We start with a 65-residue minibinder against an Asp23/Gls24 family envelope stress response protein from Mycolicibacterium. Its small sheet rests on the target's helices, with one edge beside a long target loop.

The target: MADDSIQDGLADPGGRGELVVLDRVAQRLAVHAARLTGGVHPHSAGLDRLTGRELPRATVSIAGDRARVQVTIAVGWPQPAIGVAAAVQRNVAEALRTYAALTVDRVDVAIDAVVDPMPSDRTVR

The starting binder: NIPPSKEVDMEAVIERFIKEGKITEEQAERAKKKGVLHYRDEDGNDLVFYRDEDGEWWYLILPAQ

Folding the sequences together gives this model.
């Protein structure tokens, strides 16, 4: 059986910039896929905007070509939260398969906030 | 939102990246077999190249944070 360890190929022979650690790109792809899902709203509370902990956010763990994902989202009321979470699972898995060529074993979705997206928008003169 | 993807001539990209020392020939071959190539430039942008089911190559850029 041939040894196809990718770690030997990570020795970059002097490029400027570099092949990206897959975890970071996968994390960014998961966040974007979640944000594009209907019913998911961008959300920050307290110091989240200052610390970069805004929603949606994601963590991706990669072993070989397989991935496990934890996503945290805010859902717009009165969207059906379970349905939104299921759509996030599908969209995140598809994004990682398409853009990162990963086999996704699991996407866990946590809903950390439910927000009213119907603001009282008042134009004040 | 994920930035919109643009179609790309991937053979030209790979040839340029190898010439510029950004990737090795082995890395390029793995990328072509997997159908993806991810590259972070000096400014911290993540360039995401991928092949669709029709065999066409596309890319998008995730901007630096």
């Amino acid at each position: 059986m041939a040894d196809d360890s990718i770690q030997d190929g990570l020795a970059d022979p002097g490029g400027r910039g570099e092949l990206v650690v897959l975890d970071r790109v996968a994390q960014r792809l998961a966040v974007h896929a979640a944000r594009l899902t209907g019913g998911v709203h961008p959300h920050s509370a307290g110091l989240d905007r200052l610390t970069g902990r805004e929603l949606p956010r994601a963590t991706v763990s990669i072993a070989g070509d397989r991935a496990r994902v934890q996503v945290t989202i805010a859902v717009g009321w009165p969207q059906p939260a379970i349905g939104v979470a299921a759509a996030v699972q599908r969209n995140v898995a598809e994004a990682l398969r398409t853009y990162a060529a990963l086999t996704v074993d699991r996407v866990d979705v946590a809903i950390d906030a439910v927000v009213d997206p119907m603001p009282s928008d008042r134009t004040v003169r | 939102n994920i930035p919109p993807s643009k179609e790309v001539d991937m053979e030209a990209v790979i040839e340029r990246f190898i010439k510029e020392g950004k990737i090795t020939e082995e890395q390029a071959e793995r990328a072509k077999k997997k159908g993806v190539l991810h590259y972070r430039d000096e400014d911290g942008n993540d360039l995401v190249f991928y092949r669709d089911e029709d065999g066409e190559w596309w890319y998008l850029i995730l901007p630096a944070q």

Binder residues Val48, Tyr50 and Leu60 gather around target Tyr99. At the sheet's edge, binder Arg40 pairs backbones with target Glu18, while binder Asp46 forms a salt bridge with target Arg28. Every structure here is predicted, and every effect comes from comparing computed interfaces rather than from measurement.

## Variant 1

I2F+K19R changes Ile2, which lies against target His32 and Tyr99, and Lys19, which has no stable contact. The pair is favored by the calculation and becomes the parent, the design we build on. Phe2 additionally reaches target Leu29 and Leu36, while Arg19 stays uninvolved. The ring plausibly covers this hydrophobic patch better, though it isn't tested alone.

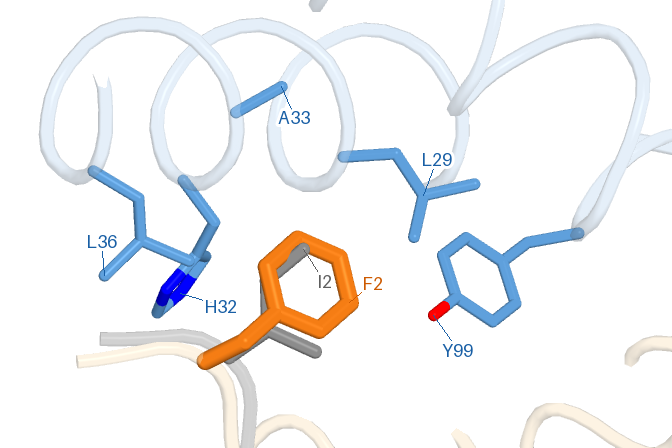
I2F beside target Leu29, His32, Leu36 and Tyr99, with the old side chain gray, the new orange and the target blue. Throughout, dashed lines are the polar contacts of just the one model drawn; the text goes by what most predictions agree on, which may be fewer bonds.

## Variant 2

In L62I+A64Y, Leu62 touches target Arg28 and hydrogen-bonds to it through the backbone; Ala64 has no partner. Computed binding goes down. Ile62 meets target Arg28 and Leu29, and Tyr64 grazes that arginine, but the binder shifts. Losing the backbone bonds from its positions 62 and 63 may outweigh a new one from Gly44.

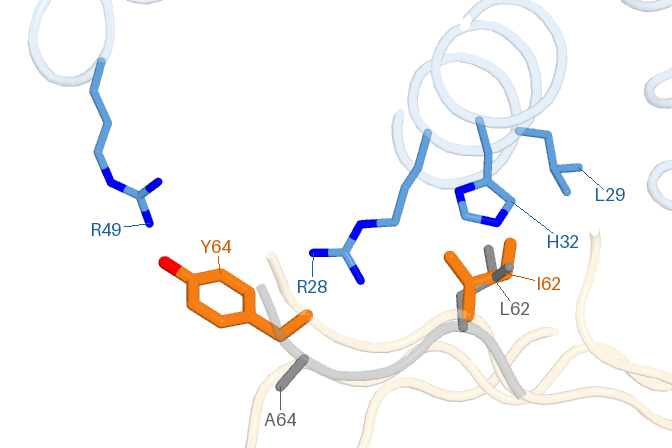
L62I+A64Y near target Arg28, Leu29 and His32, with the old binder overlaid on the new pose.

## Variant 3

R30P+H38R replaces noncontacting Arg30 along with His38, which touches target Val21, Val25 and Ala100 and bonds to the backbone of Tyr99. Predicted affinity decreases sharply, and no reliable pose emerges. Proline may disrupt the binder's second helix, or arginine may bring charge into a nonpolar site.

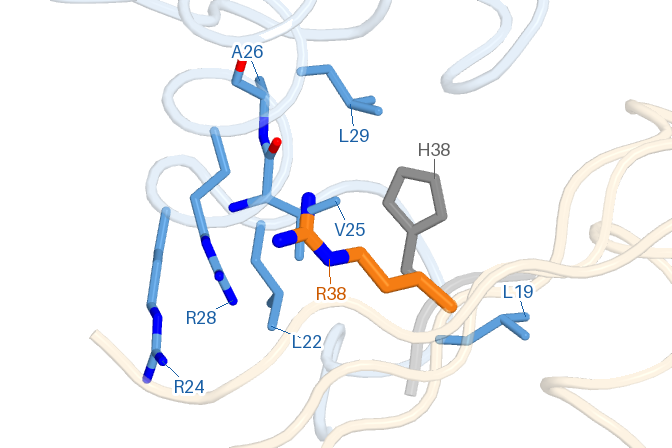
H38R placed on the parent's pose, near target Leu22, Arg24 and Val25.

## Variant 4

Next is H38W+Y50M+L62T+P63Q. Besides His38, this alters Tyr50, which rests on target Thr98 and Tyr99, and Leu62 and Pro63, whose backbones hold target Arg28. The predicted effect is strongly negative. The binder cannot be placed confidently; tryptophan could be too bulky, but any of these substitutions could contribute.

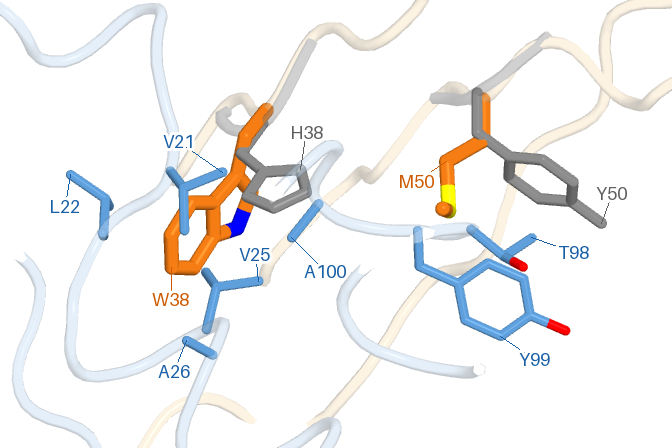
H38W+Y50M placed on the parent's pose, near target Val25, Thr98 and Tyr99.

## Variant 5

A28S+Y50D again replaces the tyrosine on target Thr98 and Tyr99, together with the binder's noncontacting Ala28. It underperforms badly in silico, with no dependable pose. Trading an aromatic surface for a short, charged group is the likelier cause, though the serine isn't ruled out.

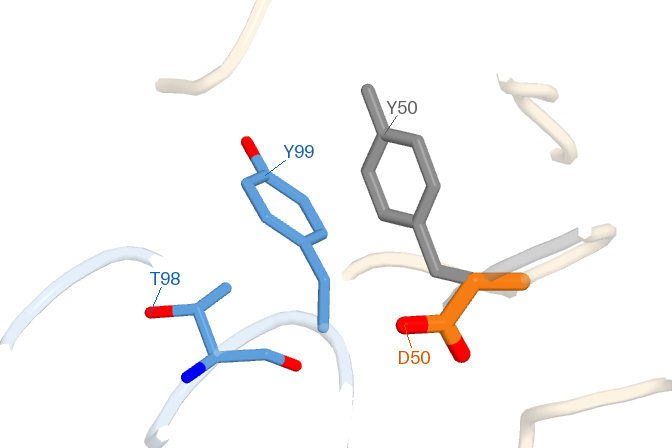
Y50D beside target Thr98 and Tyr99.

## Variant 6

H38F changes only the histidine lying against target Val21, Val25 and Ala100. Predicted affinity increases, and this is our new parent. Phe38 gives up the hydrogen bond to target Tyr99, but nestles among Val20, Leu22, Val25 and Ala100 and pairs backbones with Val20. This target site apparently prefers a nonpolar ring to a polar one.

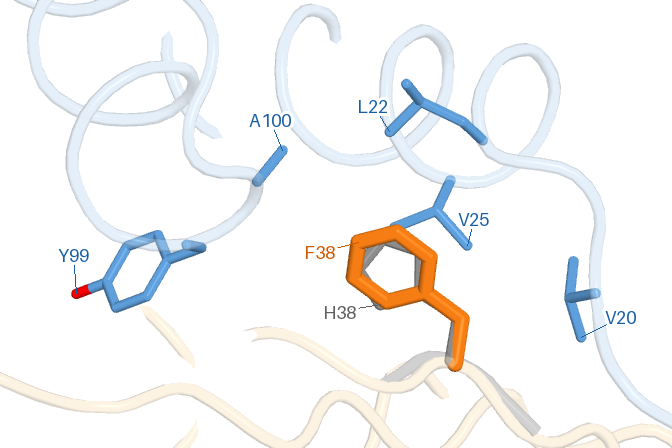
H38F among target Val20, Leu22, Val25 and Ala100, with the old binder overlaid on the new pose.

## Variant 7

R16M replaces an arginine in the binder's first helix that brushes target Ile6, Gln7 and Leu10. Computed binding is essentially unchanged, so the parent stays. Methionine finds no lasting partner, suggesting those light contacts contribute little here.

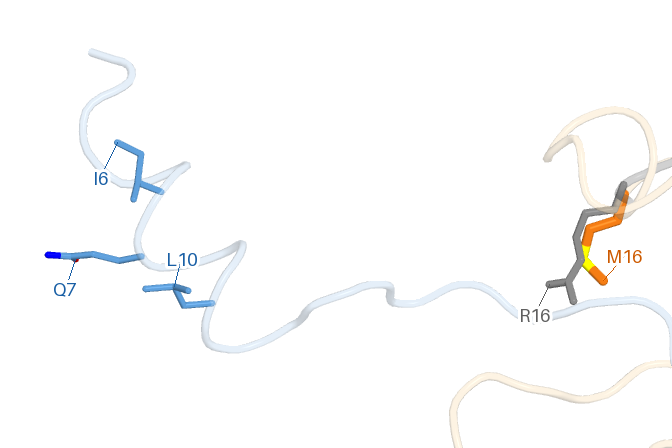
R16M near target Ile6, Gln7 and Leu10.

## Variant 8

Now take V13I+F17M+F38E+Y39T. Binder Val13 and Phe17 touch target Leu10, Phe38 fills its hydrophobic site, and Tyr39 lies along target Gly17 to Leu19. The set is heavily disfavored by the calculation and yields no trustworthy pose. Burying glutamate at position 38 is a natural suspect, but we cannot separate it from the rest.

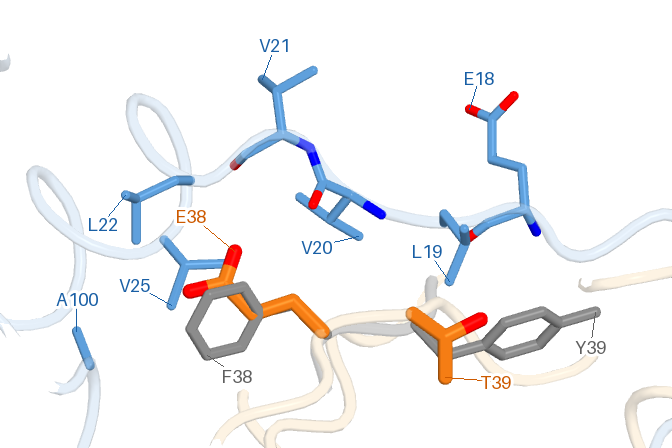
F38E+Y39T placed on the parent's pose, near target Leu19, Val20, Leu22 and Val25.

## Variant 9

R16F revisits the arginine that skims target Ile6, Gln7 and Leu10. The predicted effect is negative. Phe16 makes no stable contact, and the binder moves. Methionine loses the same contacts without penalty, so the ring itself may be awkward here; the contacts don't say why.

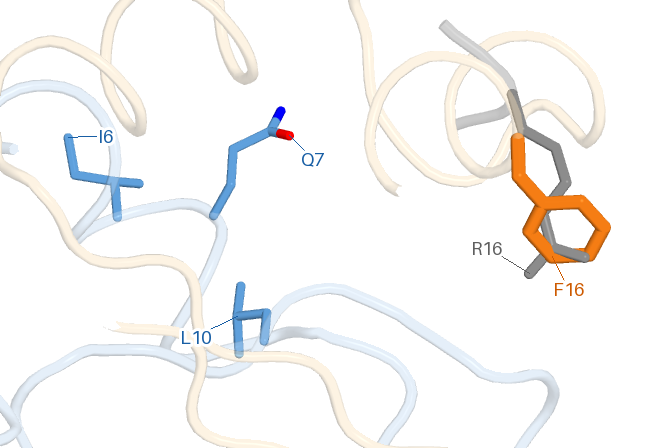
R16F near target Ile6, Gln7 and Leu10.

## Variant 10

K22T+Q27D+R40T+E42K alters residues facing the target's loop. Lys22 bonds to the backbone of target Asp12, and Gln27 touches target Leu19. Arg40 and Glu42 sit near like charges, target Arg24 and Asp12 respectively. Predicted affinity holds about level, and we keep the parent.

Thr40 preserves the backbone pairing, Asp27 still meets target Leu19, and Lys42 reaches target Gly15, while Thr22 only grazes the loop. Relieved repulsion may offset the lost hydrogen bond.

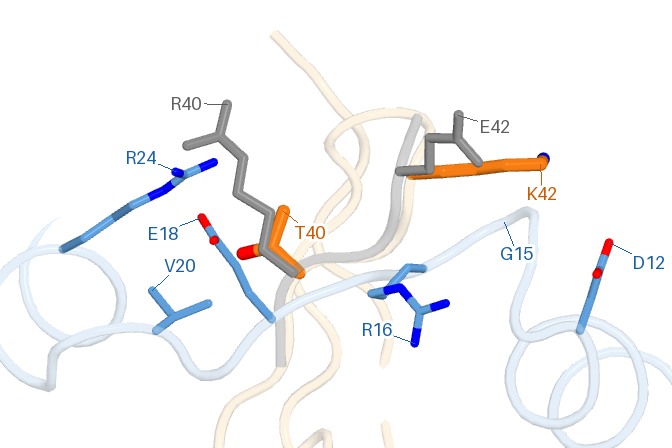
R40T+E42K near target Asp12, Gly15, Glu18 and Arg24.

## Variant 11

L60I reshapes a leucine on the binder's third strand that leans on target Tyr99. The calculation shows no real preference, and the parent stays. Isoleucine keeps the contact, so either branching pattern seems acceptable.

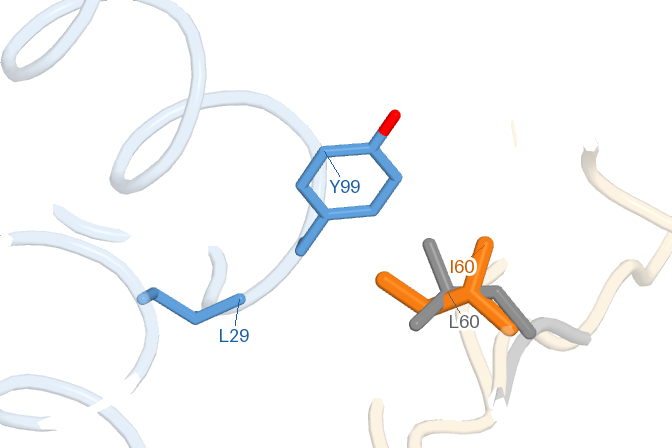
L60I beside target Leu29 and Tyr99.

## Variant 12

In N1Q+E42P, Asn1 lightly touches target Leu36, and Glu42 sits near target Asp12. The predicted effect is neutral, and neither substitution is kept. The pose moves, with Gln1 still brushing target Leu36 and Pro42 skimming target Arg16 and Gly17. Removing that negative charge appears to offer little.

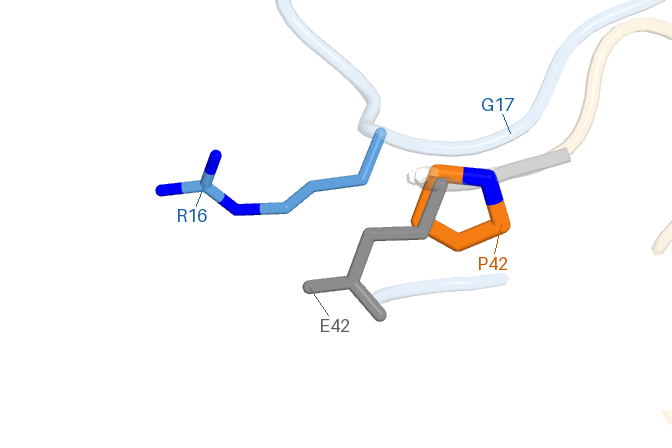
E42P near target Arg16 and Gly17, with the old binder overlaid on the new pose.

## Variant 13

Consider P3I+E7K+K34R+I61T. Binder Pro3 and Glu7 have no regular partners, while Lys34 and Ile61 just reach target Ala101 and Gly9 respectively. Computed binding goes up, and all four enter the parent.

Ile3 now lies on target His32, and Arg34 rests against target Leu22 while bonding to the backbone of Ala100. Lys7 grazes target Gly9, and Thr61 has no partner. Elsewhere, binder Arg16 gains a salt bridge to target Asp8. Added packing and polar contacts probably both help, though no single substitution can claim the gain.

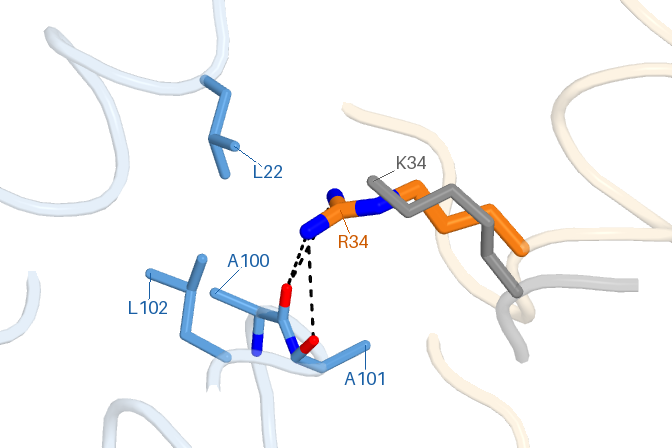
K34R beside target Leu22, Ala100 and Ala101.

## Variant 14

N1F+V8S changes two lightly engaged residues: Asn1 by target Leu36, and Val8 by target Asp8 to Leu10. Predicted affinity decreases steeply. Phe1 only brushes target Leu36 and Asn91, Ser8 disengages, and the shifted binder loses the packing of Gln27 and Tyr39 on target Leu19. That rearrangement may matter more than the local contacts.

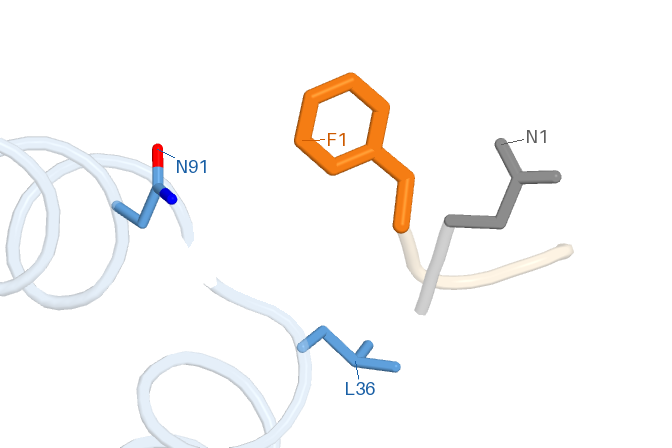
N1F near target Leu36 and Asn91.

## Variant 15

R16H+Q65K replaces the arginine now bridging to target Asp8 and the terminal glutamine that bonds to target Arg24. This pair underperforms in silico. Neither new residue holds a contact, and binder Val13 and Phe17 come away from the target loop as the pose shifts. Either lost polar link could be responsible.

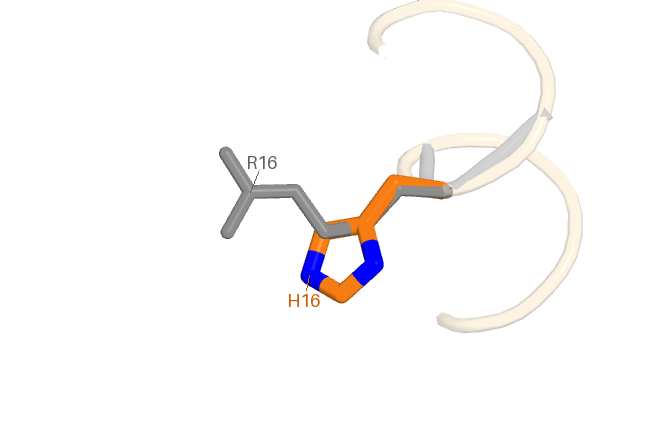
R16H, with the old binder overlaid on the new pose.

## Variant 16

V36L+T61M enlarges Val36, which sits on target Ala100, and noncontacting Thr61. It is disfavored by the calculation. Leu36 adds target Ala101 and Met61 adds nothing, while binder Arg34 loses its hydrogen bond and Phe2 leaves target Leu29 and His32. Extra bulk may unsettle the fit.

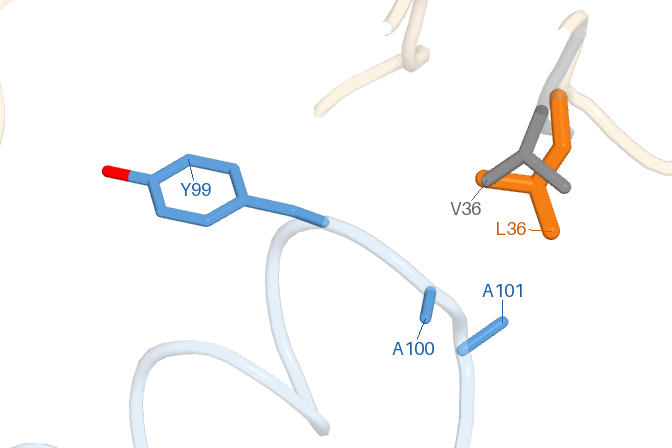
V36L beside target Tyr99, Ala100 and Ala101.

## What this target wants

The best design is variant 13, carrying I2F+P3I+E7K+K19R+K34R+H38F+I61T. It far outperforms the start in silico, and its interface is confidently predicted.

Its sequence: NFIPSKKVDMEAVIERFIREGKITEEQAERAKKRGVLFYRDEDGNDLVFYRDEDGEWWYLTLPAQ

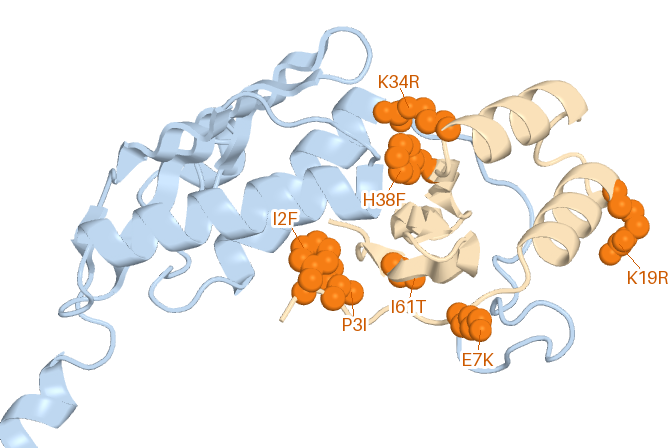
The final complex, with the target pale blue, the binder pale orange and substituted side chains as orange spheres.

The predictions favor a hydrophobic core with polar links around it. The clearest evidence is for phenylalanine at binder position 38, against target Val20, Leu22 and Val25. Around target Tyr99, they favor keeping aromatics at binder positions 2 and 50, with leucine or isoleucine at 60.

Along the sheet's edge, binder positions 38, 40 and 42 pair with the target loop through their backbones, and the last two seem tolerant of other side chains. At the rim, the preferred design has Arg34 bonding to target Ala100, Arg16 bridging to target Asp8, and Asp46 and the backbone at 62 and 63 holding target Arg28.

The calculations argue against phenylalanine at binder position 16. Less certainly, because these substitutions come with others, they discourage charge or tryptophan at 38, losing the ring at 50, extra bulk at 36 and beta-branching at 62.